# Side-chain replacements in a minibinder against a DUF6922 domain-containing protein

Target sequence: MDTTSKSTKPNISSLAFWDVDFEKINYQKNSLFVMEKVLNYGPWDDIINLIKYYGEERIRQEIVNSTYLSKEVLNFVCFYFRLSPDDFTCYKERQSQNPLWIY

Starting binder, 87 residues: PLLHGSDQTAMKAFGEATQKHPQLFDELQDFADEMKDAPLTKRERLREIRAFMRRMQRKYGLSDKQVRGITNYLIITVVYRPRNPNN

Predicted structure:
Amino acid sequence: MDTTSKSTKPNISSLAFWDVDFEKINYQKNSLFVMEKVLNYGPWDDIINLIKYYGEERIRQEIVNSTYLSKEVLNFVCFYFRLSPDDFTCYKERQSQNPLWIY
Amino acid sequence: PLLHGSDQTAMKAFGEATQKHPQLFDELQDFADEMKDAPLTKRERLREIRAFMRRMQRKYGLSDKQVRGITNYLIITVVYRPRNPNN
Repeated sequence: MDTTSKSTKPNISSLAFWDVDFEKINYQKNSLFVMEKVLNYGPWDDIINLIKYYGEERIRQEIVNSTYLSKEVLNFVCFYFRLSPDDFTCYKERQSQNPLWIY
Repeated sequence: PLLHGSDQTAMKAFGEATQKHPQLFDELQDFADEMKDAPLTKRERLREIRAFMRRMQRKYGLSDKQVRGITNYLIITVVYRPRNPNN
């Protein structure tokens, strides 16, 4: 269902989506998955269009629930969205277990 | 767009540079804060980014690849940032 914006999908490439049927992605229901895929594996143009499609506040609120971001992507997200690693659910789990444990 | 083809390299360059020089991360954020509130056009913001990155390159000994990668971060953050954050 194409409901959140007038557009049915963000203007992004299939590059990050090697493991799914790209043409069948539901961008409303799978927003966090799309964010993770594009941020971890997508080119900058896709990242720009991801931000344009979902908006900064929605990404900021949802991305802290990610179970996986590479350290480079985490650094970018913290820089752009003014987040701290402490804001992330996965960071708190790593810190409580052992700070030396990284993906 | 000018960001094609260098995304993974840019993220690695940014991460390596800011990990080696933690104060660079703070300088980048301070610069971004200055530009956020500045009454500048997009073209003026690009000019300021170029000047700032020349200074950072000299101060921290950054490679041209690192400068290009970090510049991409600043362009996304300072120039192409949406005016309505909740769009």

The site on this DUF6922 domain-containing protein was mostly helical. Target Trp44, Ile47 and Ile48 formed one hydrophobic group and Phe76, Phe79 and Tyr80 another, with charged Glu56, Glu72 and Arg82 nearby. All structures and outcomes here were predicted by computer, and none was checked by experiment. Each trial made one replacement in the current lead, the best design up to that point.

## Ile76 to Leu

Binder Ile76, in helix 4, lay against target Trp44, Ile48 and Tyr80. With Leu there, predicted affinity rose, and the variant became the current lead. Leu kept the first two contacts and exchanged target Tyr80 for Phe76, so its different branching may have suited this hydrophobic surface better.

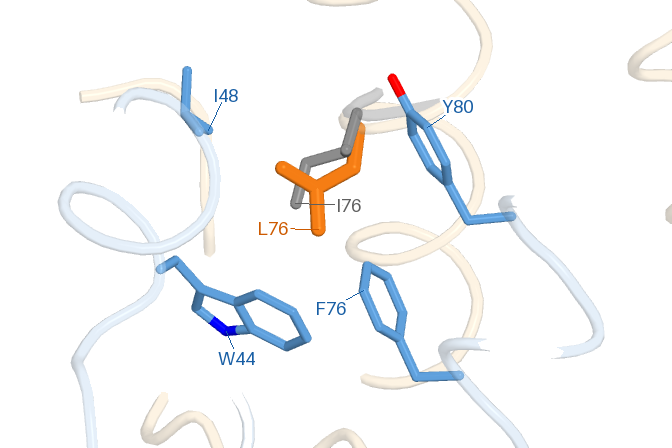
Ile76 to Leu, with the old side chain gray, the new one orange, and target Trp44, Ile48, Phe76 and Tyr80 blue. Each close-up shows one of several predicted models, with close polar atoms joined by dashes; the description keeps to bonds found in a majority of the models.

## Asp7 to Leu

Binder Asp7, in helix 1, touched and hydrogen-bonded to target Trp44. Leu was predicted to bind about as well as the current lead and was not kept. It met target Trp44 and Ile47, and binder Gly5 and Gln8 gained hydrogen bonds. Losing the Asp bonds and binder Met11's contact with Trp44 may have offset these gains.

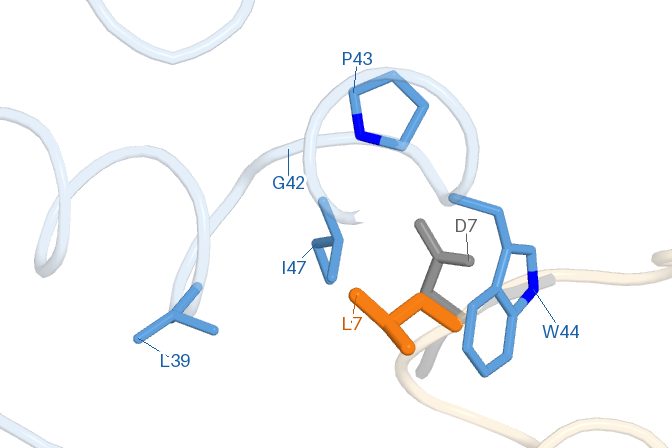
Asp7 to Leu, with target Pro43, Trp44 and Ile47.

## Leu3 to Gly

Leu3, in the binder's N-terminal loop, rested on target Trp44. The computed effect of Gly was a decrease in binding. Gly only grazed target Pro43 and Trp44, probably leaving the indole ring less covered, and binder Gln29 lost its hydrogen bond to target Arg82.

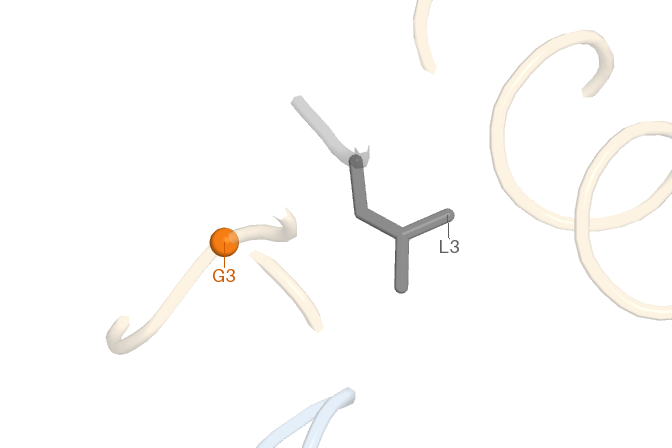
Leu3 to Gly, with the old binder laid onto the new pose.

## Leu76 to Glu

Binder Leu76 sat among target Trp44, Ile48 and Phe76. With Glu in its place, binding was expected to be far poorer. No reliable pose emerged, but burying a charge among these nonpolar side chains would plausibly be costly.

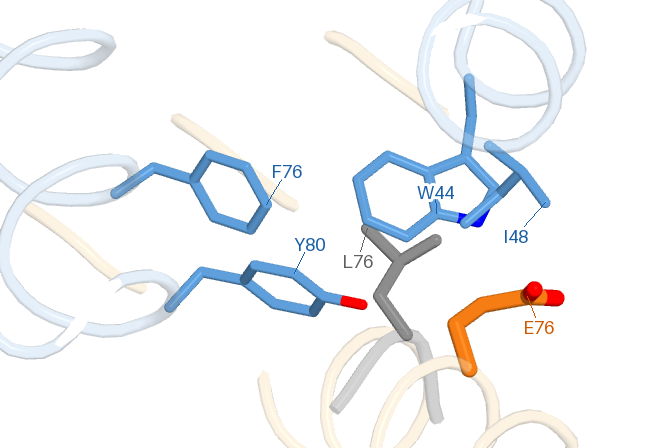
Leu76 to Glu, with target Trp44, Ile48, Phe76 and Tyr80.

## Gln29 to Met

Binder Gln29, in helix 2, lay against target Phe79 and Arg82, hydrogen-bonding to Arg82 and to the Phe79 backbone. When the binder carried Met, modelled affinity fell sharply. The bound arrangement was uncertain, though Met's inability to reproduce the amide's hydrogen bonds offered a likely reason.

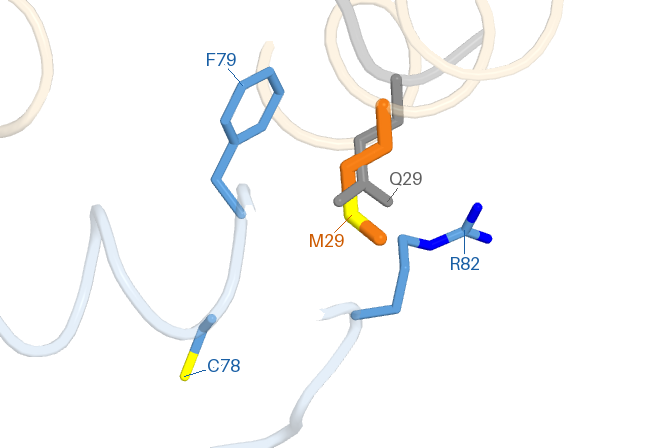
Gln29 to Met, with target Cys78, Phe79 and Arg82.

## Asn72 to Trp

Binder Asn72, in helix 4, only brushed target Trp44. Against the current lead, Trp was predicted to make a poorer binder. The new ring settled on Trp44, while binder Arg81 lost its hydrogen bond to the target Tyr80 backbone. The added bulk may have shifted the helix.

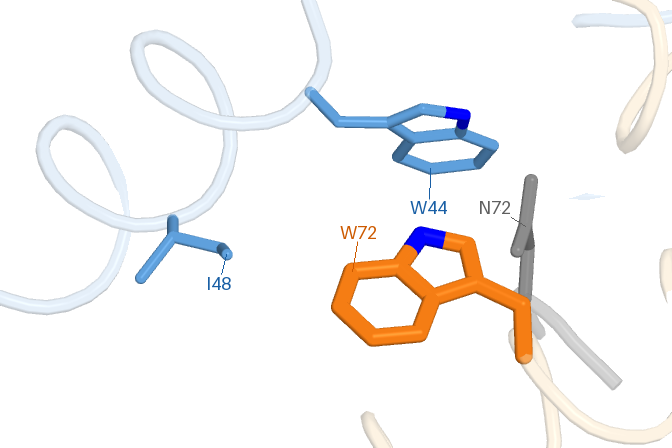
Asn72 to Trp, with target Trp44 and Ile48.

## Leu3 to Met

Binder Leu3, still against target Trp44, was replaced with Met. The predicted change was a loss of affinity. Met lay on target Tyr41 instead, suggesting that hydrophobicity alone was not enough if the loop no longer covered Trp44.

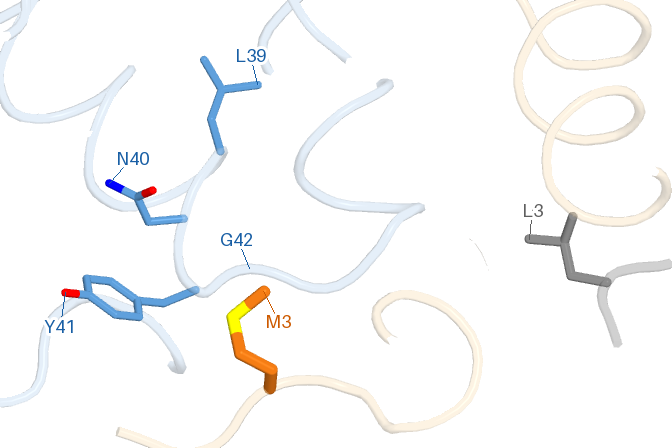
Leu3 to Met, with target Leu39 through Gly42 and the old binder laid onto the new pose.

## Phe14 to Ile

Binder Phe14, in helix 1, contacted target Asn75 and Phe79. With Ile, binding was expected to be much weaker. The binder could not be placed with confidence. A shorter, beta-branched side chain probably could not supply the ring's reach and flat face.

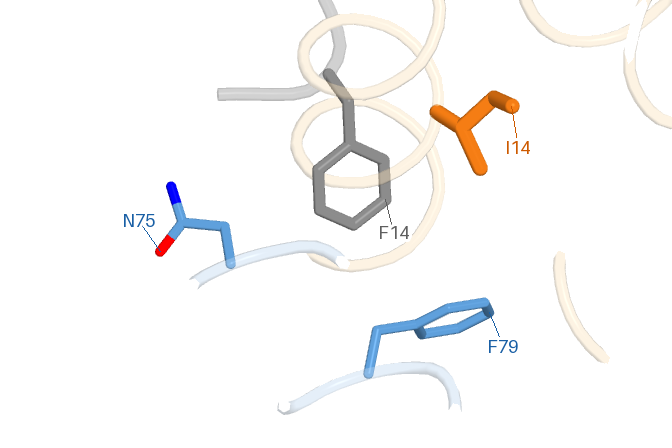
Phe14 to Ile, with target Asn75 and Phe79.

## Asp7 to Pro

Binder Asp7 was hydrogen-bonded to target Trp44. With Pro there, predicted affinity rose greatly, and this variant became the current lead. Pro nestled against target Pro43, Trp44 and Ile47. The backbones of binder His4 and Gly5 bonded to Trp44 and binder Leu3 reached target Ile48, although binder Met11 left Trp44. Since Leu had brought no predicted gain here, proline's rigidity near the start of the helix may have helped by organizing the preceding loop.

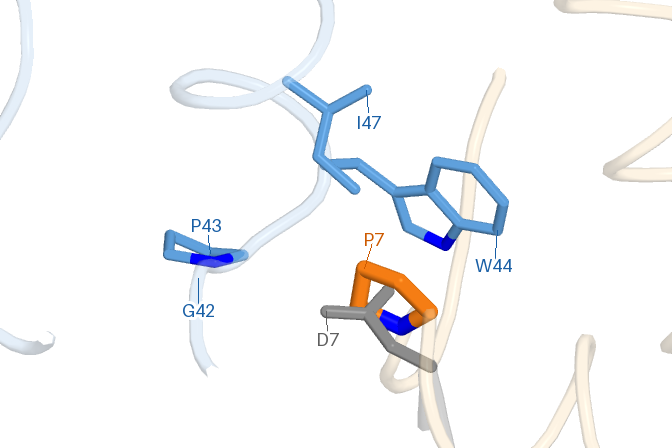
Asp7 to Pro, with target Gly42, Pro43, Trp44 and Ile47.

## Leu74 to Tyr

Binder Leu74, in helix 4, scarcely reached target Phe79. Tyr was predicted to leave the binder weaker than the current lead. It made fuller contact with Phe79, and binder Lys12 met target Glu72, so the contacts did not explain the decline.

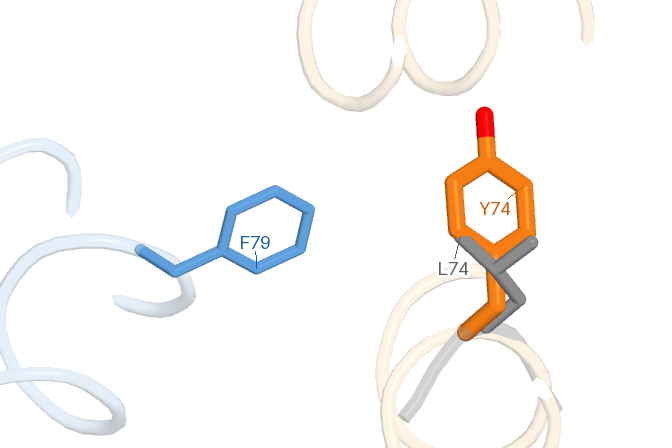
Leu74 to Tyr, with target Phe79.

## Met11 to Phe

Binder Met11, in helix 1, touched target Glu72, Val73 and Phe76. Phe produced essentially no change in computed binding and was not carried forward. It retained those partners and added target Trp44 and Ile47, suggesting that Met already supplied enough hydrophobic surface.

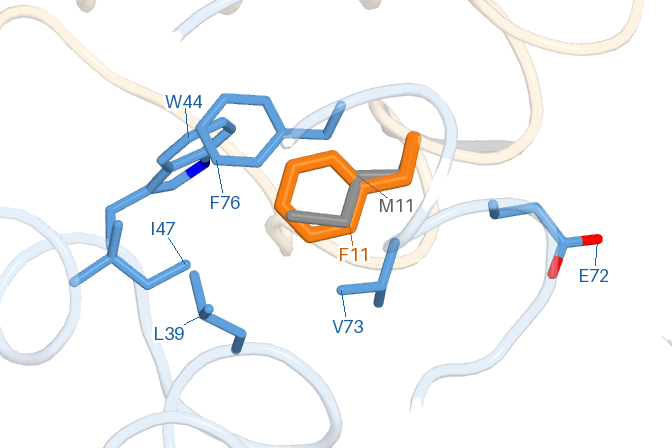
Met11 to Phe, with target Trp44, Ile47, Glu72, Val73 and Phe76.

## Phe25 to Trp

Binder Phe25, in helix 2, leaned on target Phe79. With Trp, binding was expected to be comparable, and the current lead stood. The larger ring also reached target Asn75 and Cys78. That gain was perhaps cancelled as binder His4 lost its bond to target Trp44 and binder Gln8 left target Tyr41.

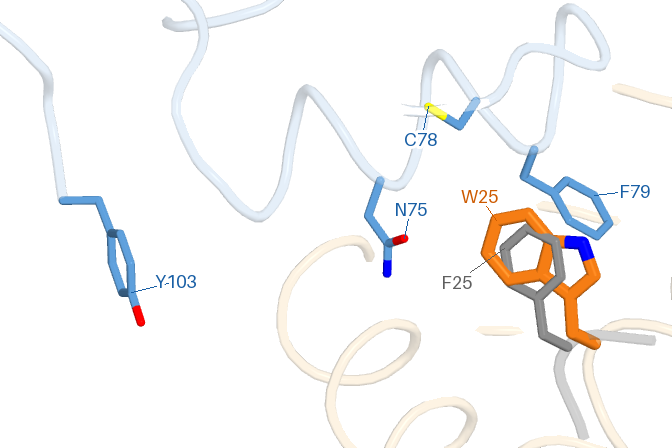
Phe25 to Trp, with target Asn75, Cys78 and Phe79.

## Phe25 to Tyr

This replacement added a hydroxyl to the binder ring beside target Phe79. Predicted affinity held steady, and Phe was retained. Tyr made the same contact, its hydroxyl apparently adding little.

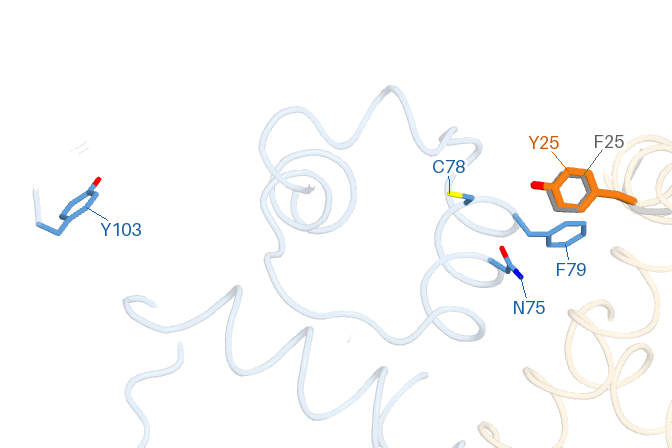
Phe25 to Tyr, with target Asn75, Cys78 and Phe79.

## Met11 to Glu

Binder Met11 spanned target Glu72, Val73 and Phe76. Against the current lead, Glu was predicted to give a poorer binder. It kept the first two neighbours but lost Phe76. Reduced hydrophobic packing and repulsion from target Glu72 were both plausible causes.

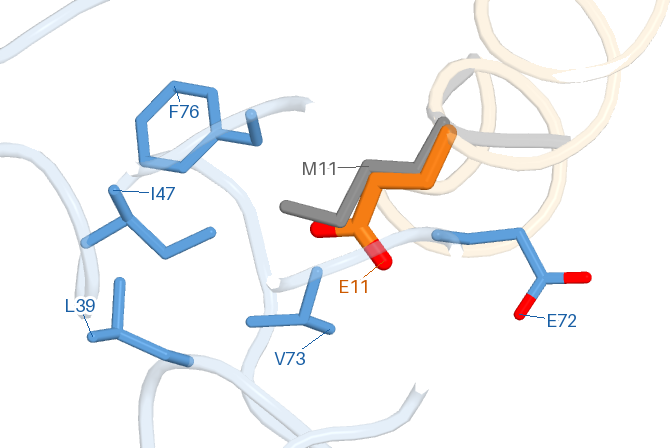
Met11 to Glu, with target Glu72, Val73 and Phe76.

## Ala32 to Thr

Binder Ala32, in helix 2, made only glancing contact with target Arg82. The computed change in binding with Thr was negligible, so Ala stayed. Thr hydrogen-bonded to Arg82, possibly gaining little over the bonds both groups could make with water.

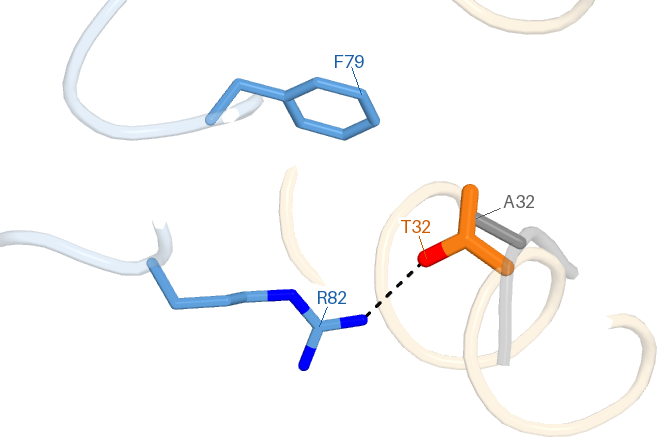
Ala32 to Thr, with target Phe79 and Arg82.

## Phe25 to Gln

Binder Phe25, against target Phe79, was replaced with polar Gln. Binding was expected to remain similar, and the current lead was kept. Gln found no lasting target partner, and binder Gln29 lost its bond to the Phe79 backbone. The ring at position 25 therefore seemed dispensable, and that one bond was unlikely to explain the importance of Gln29.

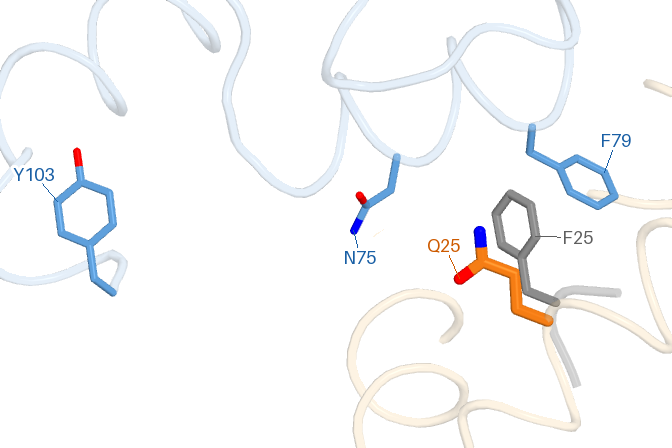
Phe25 to Gln, with target Asn75, Phe79 and Tyr103.

## Tyr73 to Ile

Binder Tyr73, in helix 4, pressed against target Phe76 and Phe79. With Ile, modelled affinity rose, making this variant the current lead. Ile kept both partners. Binder Pro7 and Lys12 gained contacts with target Gly42 and Glu72, respectively, and binder Gln8 bonded to the target Leu39 backbone. The smaller side chain may have let helix 1 settle closer.

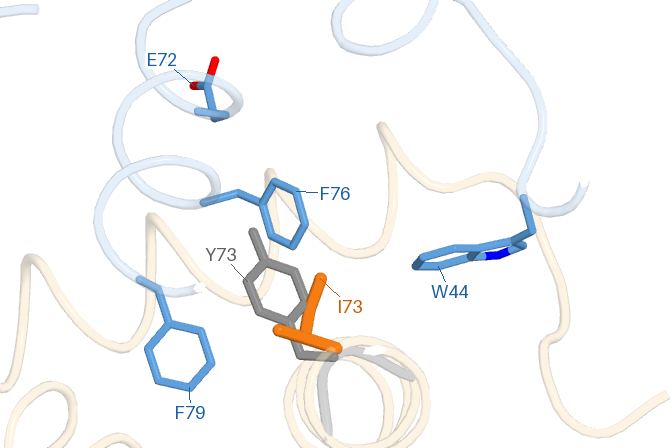
Tyr73 to Ile, with target Trp44, Glu72, Phe76 and Phe79.

## Leu3 to Tyr

Binder Leu3 lay on target Trp44. Tyr was predicted to leave binding about level with the current lead and was not adopted. It only skimmed Trp44, and binder His4 lost its bond there, but binder Leu2 moved onto Trp44 and binder Leu74 onto target Phe79. Leu2 may have supplied the cover missing from the Gly and Met variants.

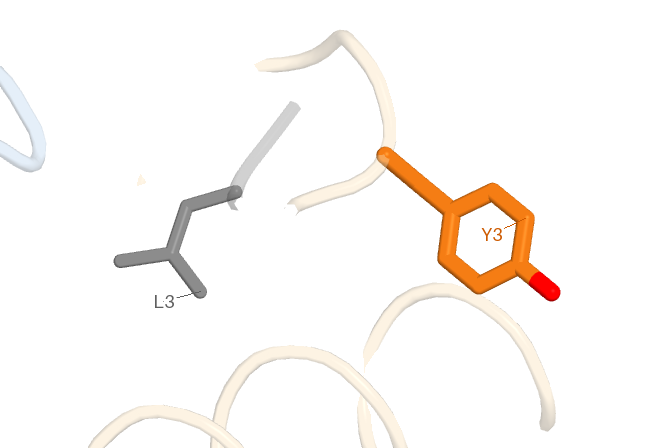
Leu3 to Tyr, with the old binder laid onto the new pose.

## Ile76 to Leu, Asp7 to Pro and Tyr73 to Ile together

The best design overall carried these three replacements. It was predicted to bind far better than the starting binder, and its interface was modelled with confidence.

Final binder: PLLHGSPQTAMKAFGEATQKHPQLFDELQDFADEMKDAPLTKRERLREIRAFMRRMQRKYGLSDKQVRGITNILILTVVYRPRNPNN

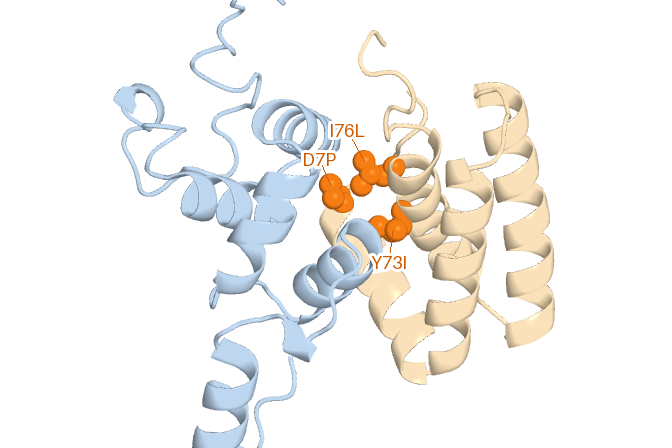
The whole final complex, with the target pale blue, the binder pale orange and the three replaced side chains as orange spheres.

## What the predictions favored

Around target Trp44, the predictions favored hydrophobic cover from binder Leu3, Pro7 and Leu76, along with backbone hydrogen bonds from binder His4 and Gly5. Around target Phe76 and Phe79, they favored a binder with nonpolar Met or Phe at 11, Phe at 14 and compact Ile at 73. At the polar edge, binder Gln29 was strongly preferred to Met. Salt bridges from binder Asp33 to target Arg82 and from binder Arg81 to target Glu56 appeared in both the starting and final designs, though neither position was varied.

Binder position 25 tolerated both aromatic and polar side chains, and an extra hydrogen bond at 32 brought no predicted benefit. The predictions argued against negative charge at 11 or 76, Ile at 14, Gly or Met at 3, and bulky rings at 72 or 74, even though those rings added contact with the target.